Editing a minibinder against a DinB-like protein

Our starting design is a three-helix, 65-residue minibinder that sits against a DinB-like domain-containing protein from Bacillales.

Target sequence: MSESSLIAIYQNGLHKYSMEQLRSIPEPGVWSLGQMYDHVILTALDYLDQVENCSSANEEQSLGKTEAGEHILRQGGFPPIKIKLPNGPENSPSNTETKEELLRGFDLIIHRMEQWETKLDAINPNYKIQHGGFGWLNAREWFGLIDMHFRHHLRQKNELEQRL

Starting binder sequence: MTEAERVAKELREVFSGDPKELLAFARFFADDPDLGVQNDEEGIKKLLDNLVDAWYNYLAEGAKQ

Folding the sequences together gives this model.
């Protein structure tokens, strides 16, 4: 499934939710749909920022990926695992975004992906930005994380929708 | 060492003593907060253990297939 098809799945959900549904916290400690959407949008934009940082680097990096990073790039996806975060506001995405703001986030993501996709092969593959858990990644590798992350959260999206 | 063991060891080394990076990494896999676990030293240790165990179990199960 391409990145465009994955993003369309998220966009289609947004068109169906009421604002009350989007912001509803199902029970204490569970993310709302709005929080999940904020998280996936901000993460995709962050990955695109790192693609851009790779493109503007001026020093080569000989260090590579961690073993975890090698695994996810080889598999083409994140492991289907769930991690519970400690309580705290710094661990919770925003629950104040409107549907229009979230849709504009996807429009920006799509636009930036289209711009970078045609340029990836021209970026020096030894220009890298460090990912905390996956190690040193080049522009193509950072770009590849975008659909992996959207795909990873589809289970969460479906579970939250079933609780509406 | 197996891939599961190597990754488990590596994740522990990478995130030991770096709660900010651990939280950032764990957020990619987050579904729910852990109610009753605070964002303090003990909660961070529990998070690291849970993250390492989850990756270990996933890779160990993949190796059987």

The binder's first helix lies against the target's T66, E67 and A68, and reaches its G132 and G133. The second helix presents the aromatic rings of F25, F28 and F29. A long binder loop follows, making backbone hydrogen bonds with the target's L85 and N87, and the third helix rests W55 and Y58 around the target's P79 and I81. All structures and effects on binding here are computed, and none has been tested experimentally. Each step edits the current lead, meaning the best design so far.

1. Is A30→T in the binder's loop worth making? Not for binding, where no real change is expected. Alanine rests against the target's W31 and L85, and threonine does the same while adding a hydrogen bond to the backbone of the target's I83. Other contacts shift, and the binder's E3 loses its hydrogen bond to the target's H71, so gains and losses may cancel. Alanine stays.

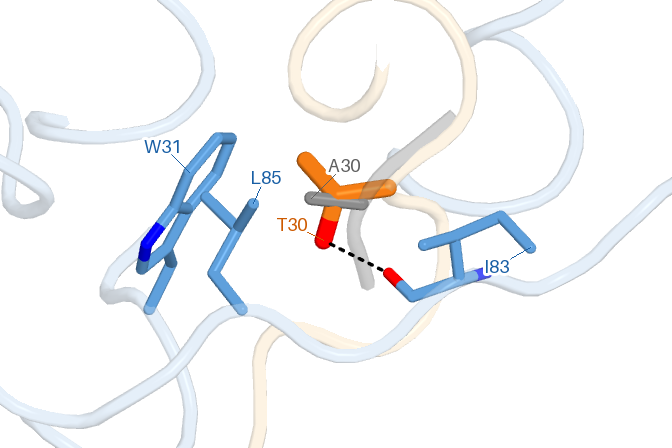
A30→T beside the target's W31, I83 and L85, with the old side chain in gray, the new one in orange and target residues in blue. Dashes in these pictures mark polar contacts in a single prediction; the text follows the consensus of the predictions, so the two can differ.

2. Is binding worse or better with F15→S and Y58→L together? Far worse, by prediction. In the current lead, F15 of the first helix covers the target's G132 and G133, while Y58 of the third hydrogen-bonds to the target's H71 and lies along its P79, P80 and I81. The variant has no reliably modeled position on the target. Losing broad aromatic surfaces is a plausible cause, but this pair cannot tell us how to divide the blame. Neither edit is kept.

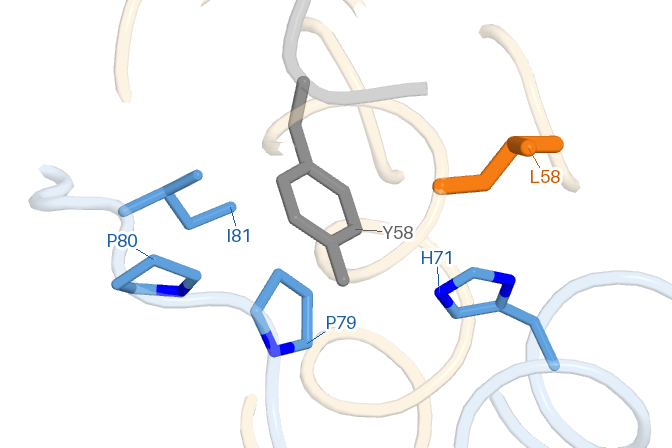
Y58→L near the target's H71, P79, P80 and I81, with the variant laid onto the earlier design's pose.

3. Would a variant with R27→M and F28→I bind better or worse than the current lead? Much worse, the prediction says. On the second helix, R27 touches the target's L85 and N91, and F28 nestles among the target's T43, Y47, F78, H131 and H149. The variant cannot be placed with any certainty, so we have no new contacts to compare and no way here to separate the edits. The pair is set aside.

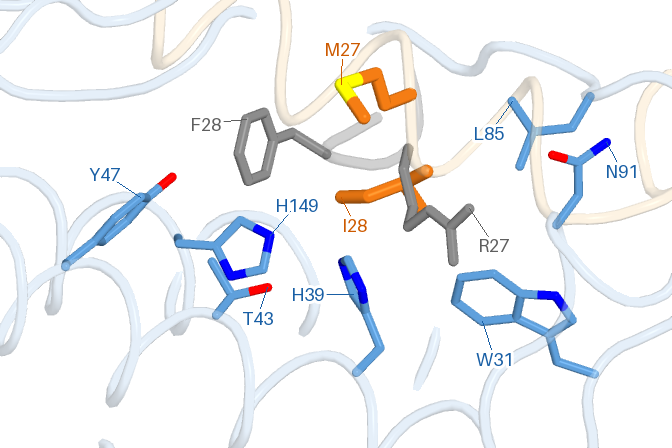
R27→M and F28→I overlaid on the earlier pose, among target residues including T43, Y47, L85, N91 and H149.

4. Can L47→Q with Y58→L, both in the third helix, be regarded as beneficial? No, the pair is predicted to be strongly detrimental. Glutamine still touches the target's P86 and adds a hydrogen bond to its K84 backbone. Leucine keeps the target's P79 and P80 but loses H71 and I81, and the binder's F29 loses its backbone bond to the target's I83. A smaller, less well-fitted hydrophobic face may outweigh the new bond, though either edit could be responsible. Both are dropped.

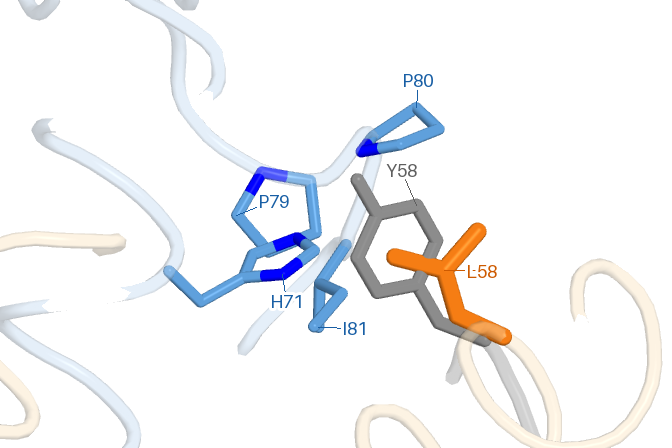
Y58→L beside the target's H71, P79, P80 and I81.

5. Does the binder gain or lose affinity with the loop edits D32→Q and V37→L? It is predicted to lose a great deal. D32 and V37 pair backbone to backbone with the target's L85 and N87, respectively, and no dependable arrangement emerges for the variant. Such bonds depend on a loop's shape, which one or both new side chains may disturb. The current lead stands.

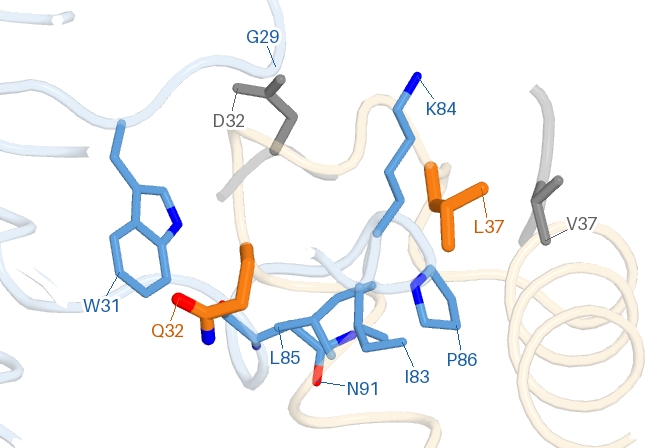
D32→Q and V37→L superimposed on the earlier pose, near target residues including W31, K84, L85 and P86.

6. Could you say whether the binder attaches better after F15→N alone? No, it is expected to attach far less well. The phenylalanine lies over the target's G132 and G133, whereas the asparagine variant finds no convincing placement. Glycines leave the backbone exposed for a flat ring to rest on, and a short polar amide is probably a poor substitute. Changing this position is thus enough for a large predicted loss, and F15 stays.

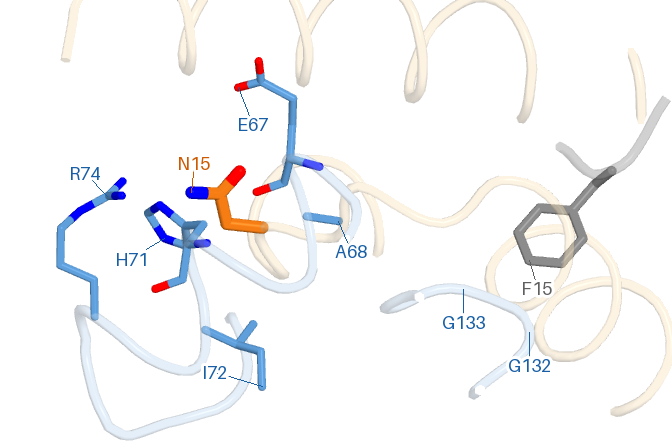
F15→N laid onto the earlier pose, with target residues including G132, G133, A68 and H71.

7. What about V14→A with A24→K: are they worth it? Probably, yes, as a gain in binding is predicted. Position 14 in the first helix only grazes the target's G132 before and after, and position 24 in the second has no consistent target contact with either side chain. Elsewhere, the binder's E10 comes near the like charge of the target's E67. These contacts do not explain the gain, and neither edit can claim it alone. Both enter the current lead.

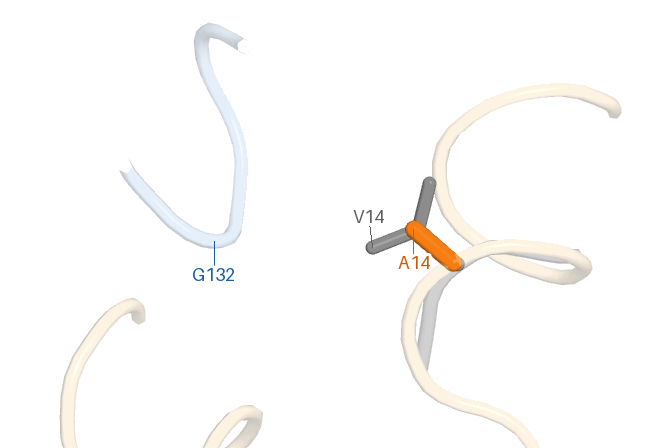
V14→A near the target's G132.

8. Is binding worse or better with D32→G in the loop? Better, by prediction. Aspartate touches the target's G29 and K84 and hydrogen-bonds to its W31 backbone. Glycine gives these up but keeps the backbone bond to the target's L85. The binder's D31 now pairs its backbone with the target's W31 and I83 while leaving Q156, and the binder's F28 gains a backbone bond to the target's H153. Glycine's conformational freedom may let the loop settle more closely. The edit is carried forward.

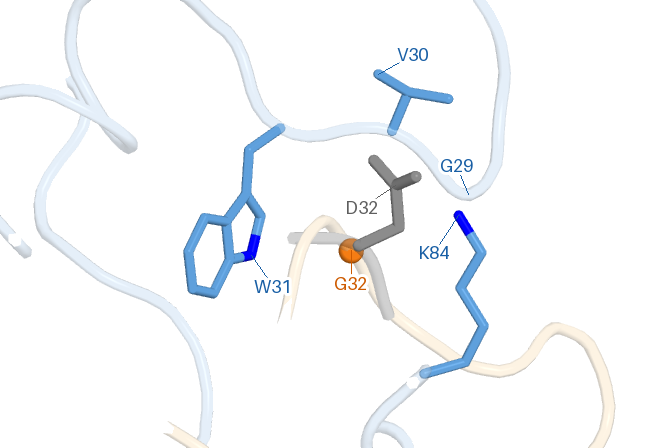
D32→G among the target's G29, V30, W31 and K84.

9. Would the G43→I variant bind better or worse than the current lead? Worse, as modeled. Glycine in the third helix hardly reaches the target's P86, and isoleucine presses against it. However, the binder's V37 loses its own contact with that proline and its backbone bonds to the target's N87. The added bulk seems to displace a useful part of the loop, so glycine stays.

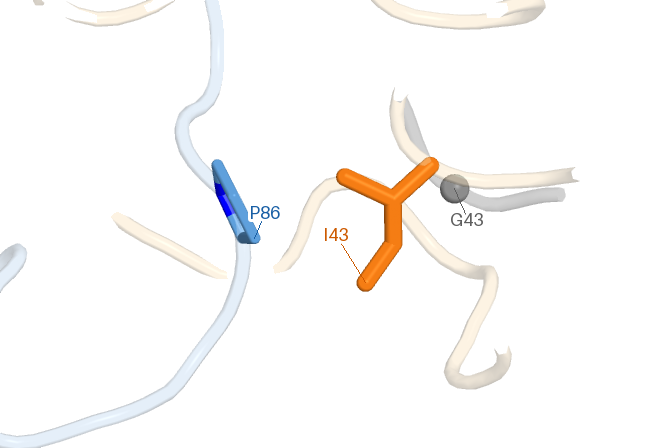
G43→I next to the target's P86.

10. Can R6→K in the first helix be regarded as beneficial? No, it is predicted to be inconsequential. Arginine lies against the target's E67 and forms a salt bridge with it, while lysine keeps the contact without the bridge. That suggests the bridge adds little, as is common where water competes for charged groups. We keep arginine.

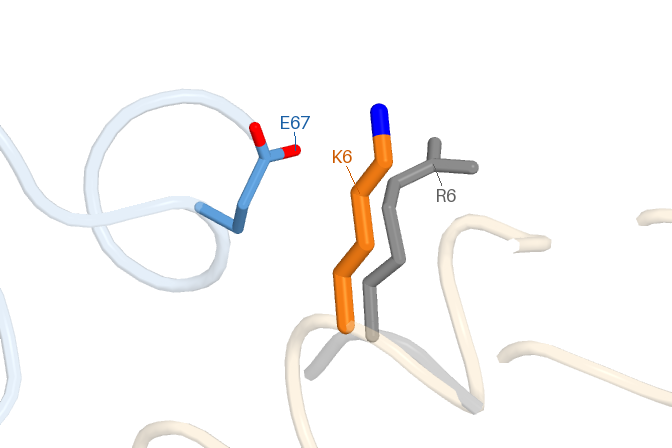
R6→K beside the target's E67.

11. Does the L59→I variant gain or lose affinity? Neither, as its computed affinity is about the same. Both isomers touch the target's H71 from the third helix, although the binder's Y58 loses its hydrogen bond to that histidine after the edit. Similar hydrophobic bulk appears to suffice, and that bond seems dispensable. Leucine remains.

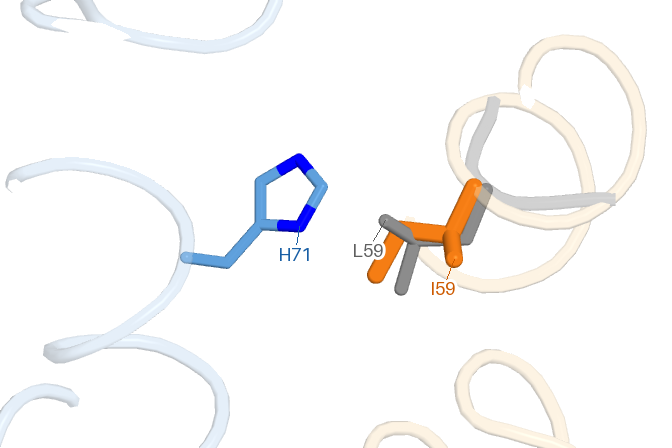
L59→I beside the target's H71.

12. Could you say whether the binder attaches better after R6→H? No, it is expected to attach about as before. Histidine still rests on the target's E67 but lacks arginine's salt bridge. Since a shorter, mostly neutral side chain does as well as arginine or lysine, positive charge probably matters little at this spot on the first helix. The current lead is unchanged.

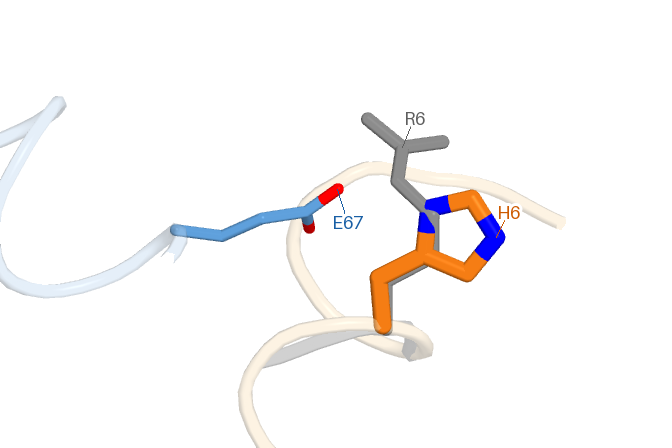
R6→H next to the target's E67.

13. Is A30→F in the loop worth making? Probably not, since binding is predicted to fall. The ring touches the same target residues as alanine, W31 and L85. Nearby, the binder's F28 exchanges backbone bonds to the target's H149 and H153 for bonding to H152, and the binder's F29 leaves the target's F78. Threonine is tolerated here, but a large ring appears to push its neighbors out of place, despite contacts gained elsewhere. Alanine stays.

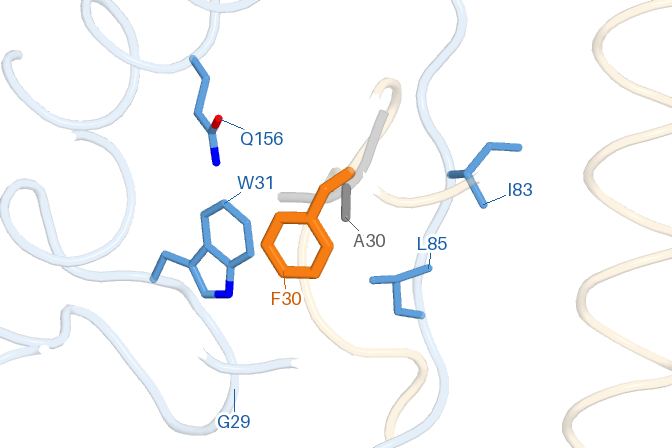
A30→F among the target's G29, W31, I83, L85 and Q156.

14. Is binding worse or better with E3→Q? Neither, according to the prediction. Near the start of the first helix, glutamate hydrogen-bonds to the target's H71 and forms a salt bridge with its R74, but also sits near its negatively charged E67. Glutamine only brushes these residues. Removing attraction and repulsion together may leave the balance even, and the edit is not adopted.

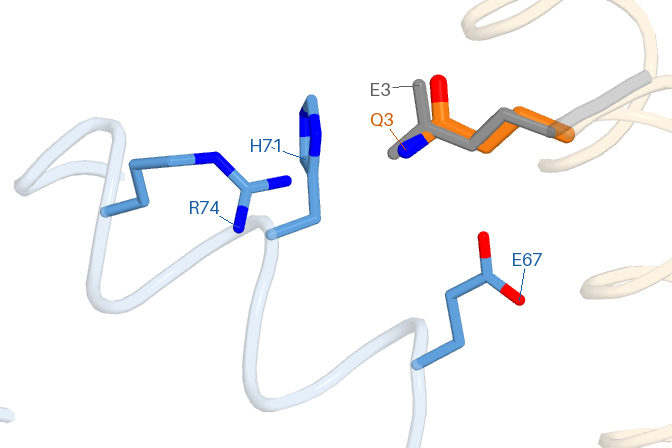
E3→Q near the target's E67, H71 and R74.

15. Would the D31→N variant bind better or worse than the current lead? About the same, as modeled. Asparagine keeps the loop's backbone bonds to the target's W31 and I83, loses contact with the target's K82, and replaces the salt bridge to its K84 with a hydrogen bond. The backbone pairing seems to matter more than the charge. Aspartate is retained.

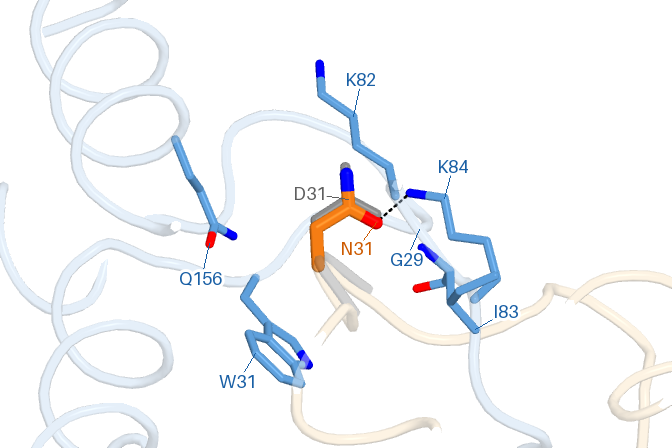
D31→N with target residues including W31, K82, I83 and K84.

16. Can F28→I on its own be regarded as beneficial? Yes, it is predicted to improve binding. Isoleucine gives up the ring's contacts with the target's T43, Y47 and H131, sits against its F78 and H149, and keeps the backbone bonds to its H149 and H153. The binder's K24 also gains a salt bridge to the target's D46, so the smaller side chain may let the second helix seat better. The loss in step 3 therefore points to R27→M, to the combination, or to that step's different background. F28→I joins the current lead.

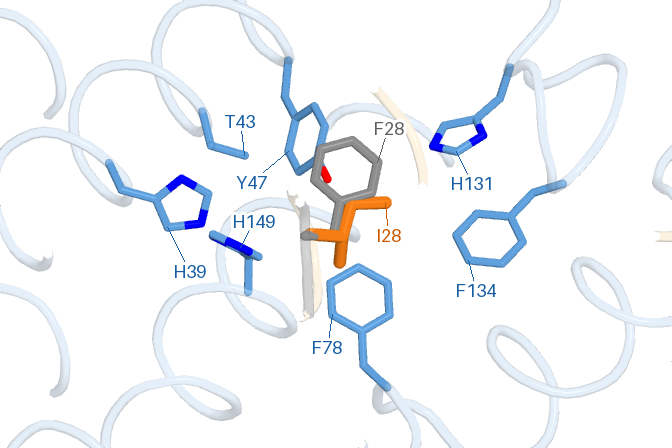
F28→I among target residues including T43, Y47, F78, H131 and H149.

17. Does the K24→R variant gain or lose affinity? Neither, with predicted affinity essentially unchanged. Arginine preserves the salt bridge from the second helix to the target's D46. The binder's I28 picks up the target's F134, while the binder's R27 and F29 stop resting on the target's H39 and F78, respectively. Either positive side chain seems to serve, and lysine stays.

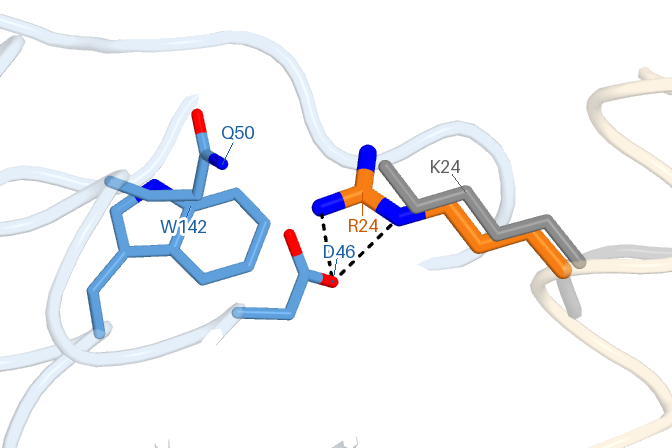
K24→R with the target's D46, Q50 and W142.

18. Could you say whether the binder attaches better after P33→V? No, it is expected to attach far less well. Proline touches the target's G29, and the valine variant yields no trustworthy bound arrangement. So modest a contact hardly explains so large a loss. More likely, proline's ring holds the loop in a shape that lets its neighbors pair with the target's backbone. Proline is kept.

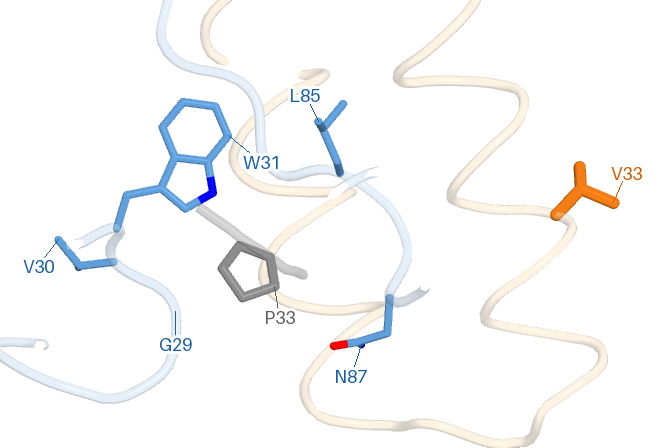
P33→V overlaid on the earlier pose, near the target's G29, V30, W31, L85 and N87.

19. Are F15→Q and N50→F worth making together? Probably not, because binding is predicted to fall. Glutamine trades the ring's cover of the target's G132 and G133 for a hydrogen bond to the G132 backbone. In the third helix, phenylalanine rests on the target's I83, which asparagine scarcely reaches. The binder's E10 also loses its packing against the target's E67 and its bond to the target's A68. Step 6 makes the missing F15 ring a reasonable suspect, but these edits are not separated. Neither is kept.

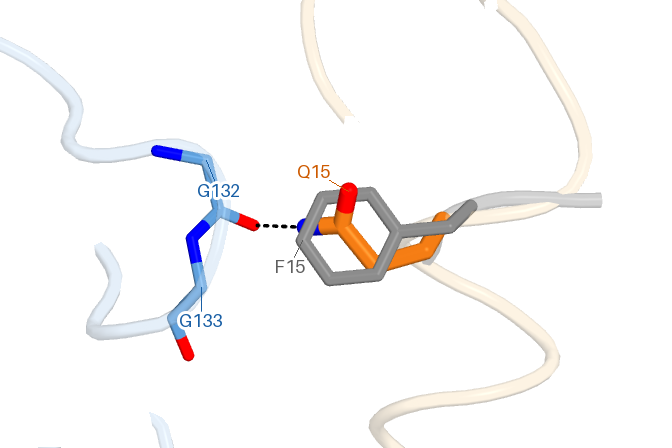
F15→Q beside the target's G132 and G133.

The best design overall carries V14→A, A24→K, F28→I and D32→G, and it is predicted to bind far better than the starting design, with a confidently modeled interface.

Final binder sequence: MTEAERVAKELREAFSGDPKELLKFARIFADGPDLGVQNDEEGIKKLLDNLVDAWYNYLAEGAKQ

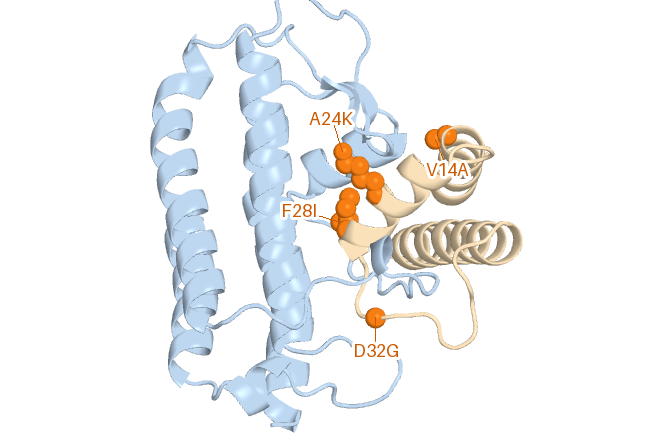
The whole final complex, with the target in pale blue, the binder in pale orange and side chains that differ from the start as orange spheres.

So what does this target want from a binder? The predictions favor a loop shaped to pair its backbone with the target's W31, I83, L85 and N87. In the binder, that means a small residue at 30, glycine at 32 and proline at 33, with glycine at 43 apparently leaving room for V37. On the second helix, they favor isoleucine over phenylalanine at 28, against the target's F78 and H149, and accept lysine or arginine at 24, opposite the target's D46.

They also favor an aromatic ring at binder position 15, over the target's G132 and G133. The binder's F25, F29, L47, W55 and Y58 supply much of the remaining hydrophobic contact, although L47 and Y58 are edited only in pairs and the others not at all. The salt bridges from binder positions 3, 6 and 31 each appear dispensable. What the predictions advise against is adding bulk at 30 or 43, disturbing the loop's proline, and trading broad hydrophobic contact for a polar side chain, even one that offers a new hydrogen bond.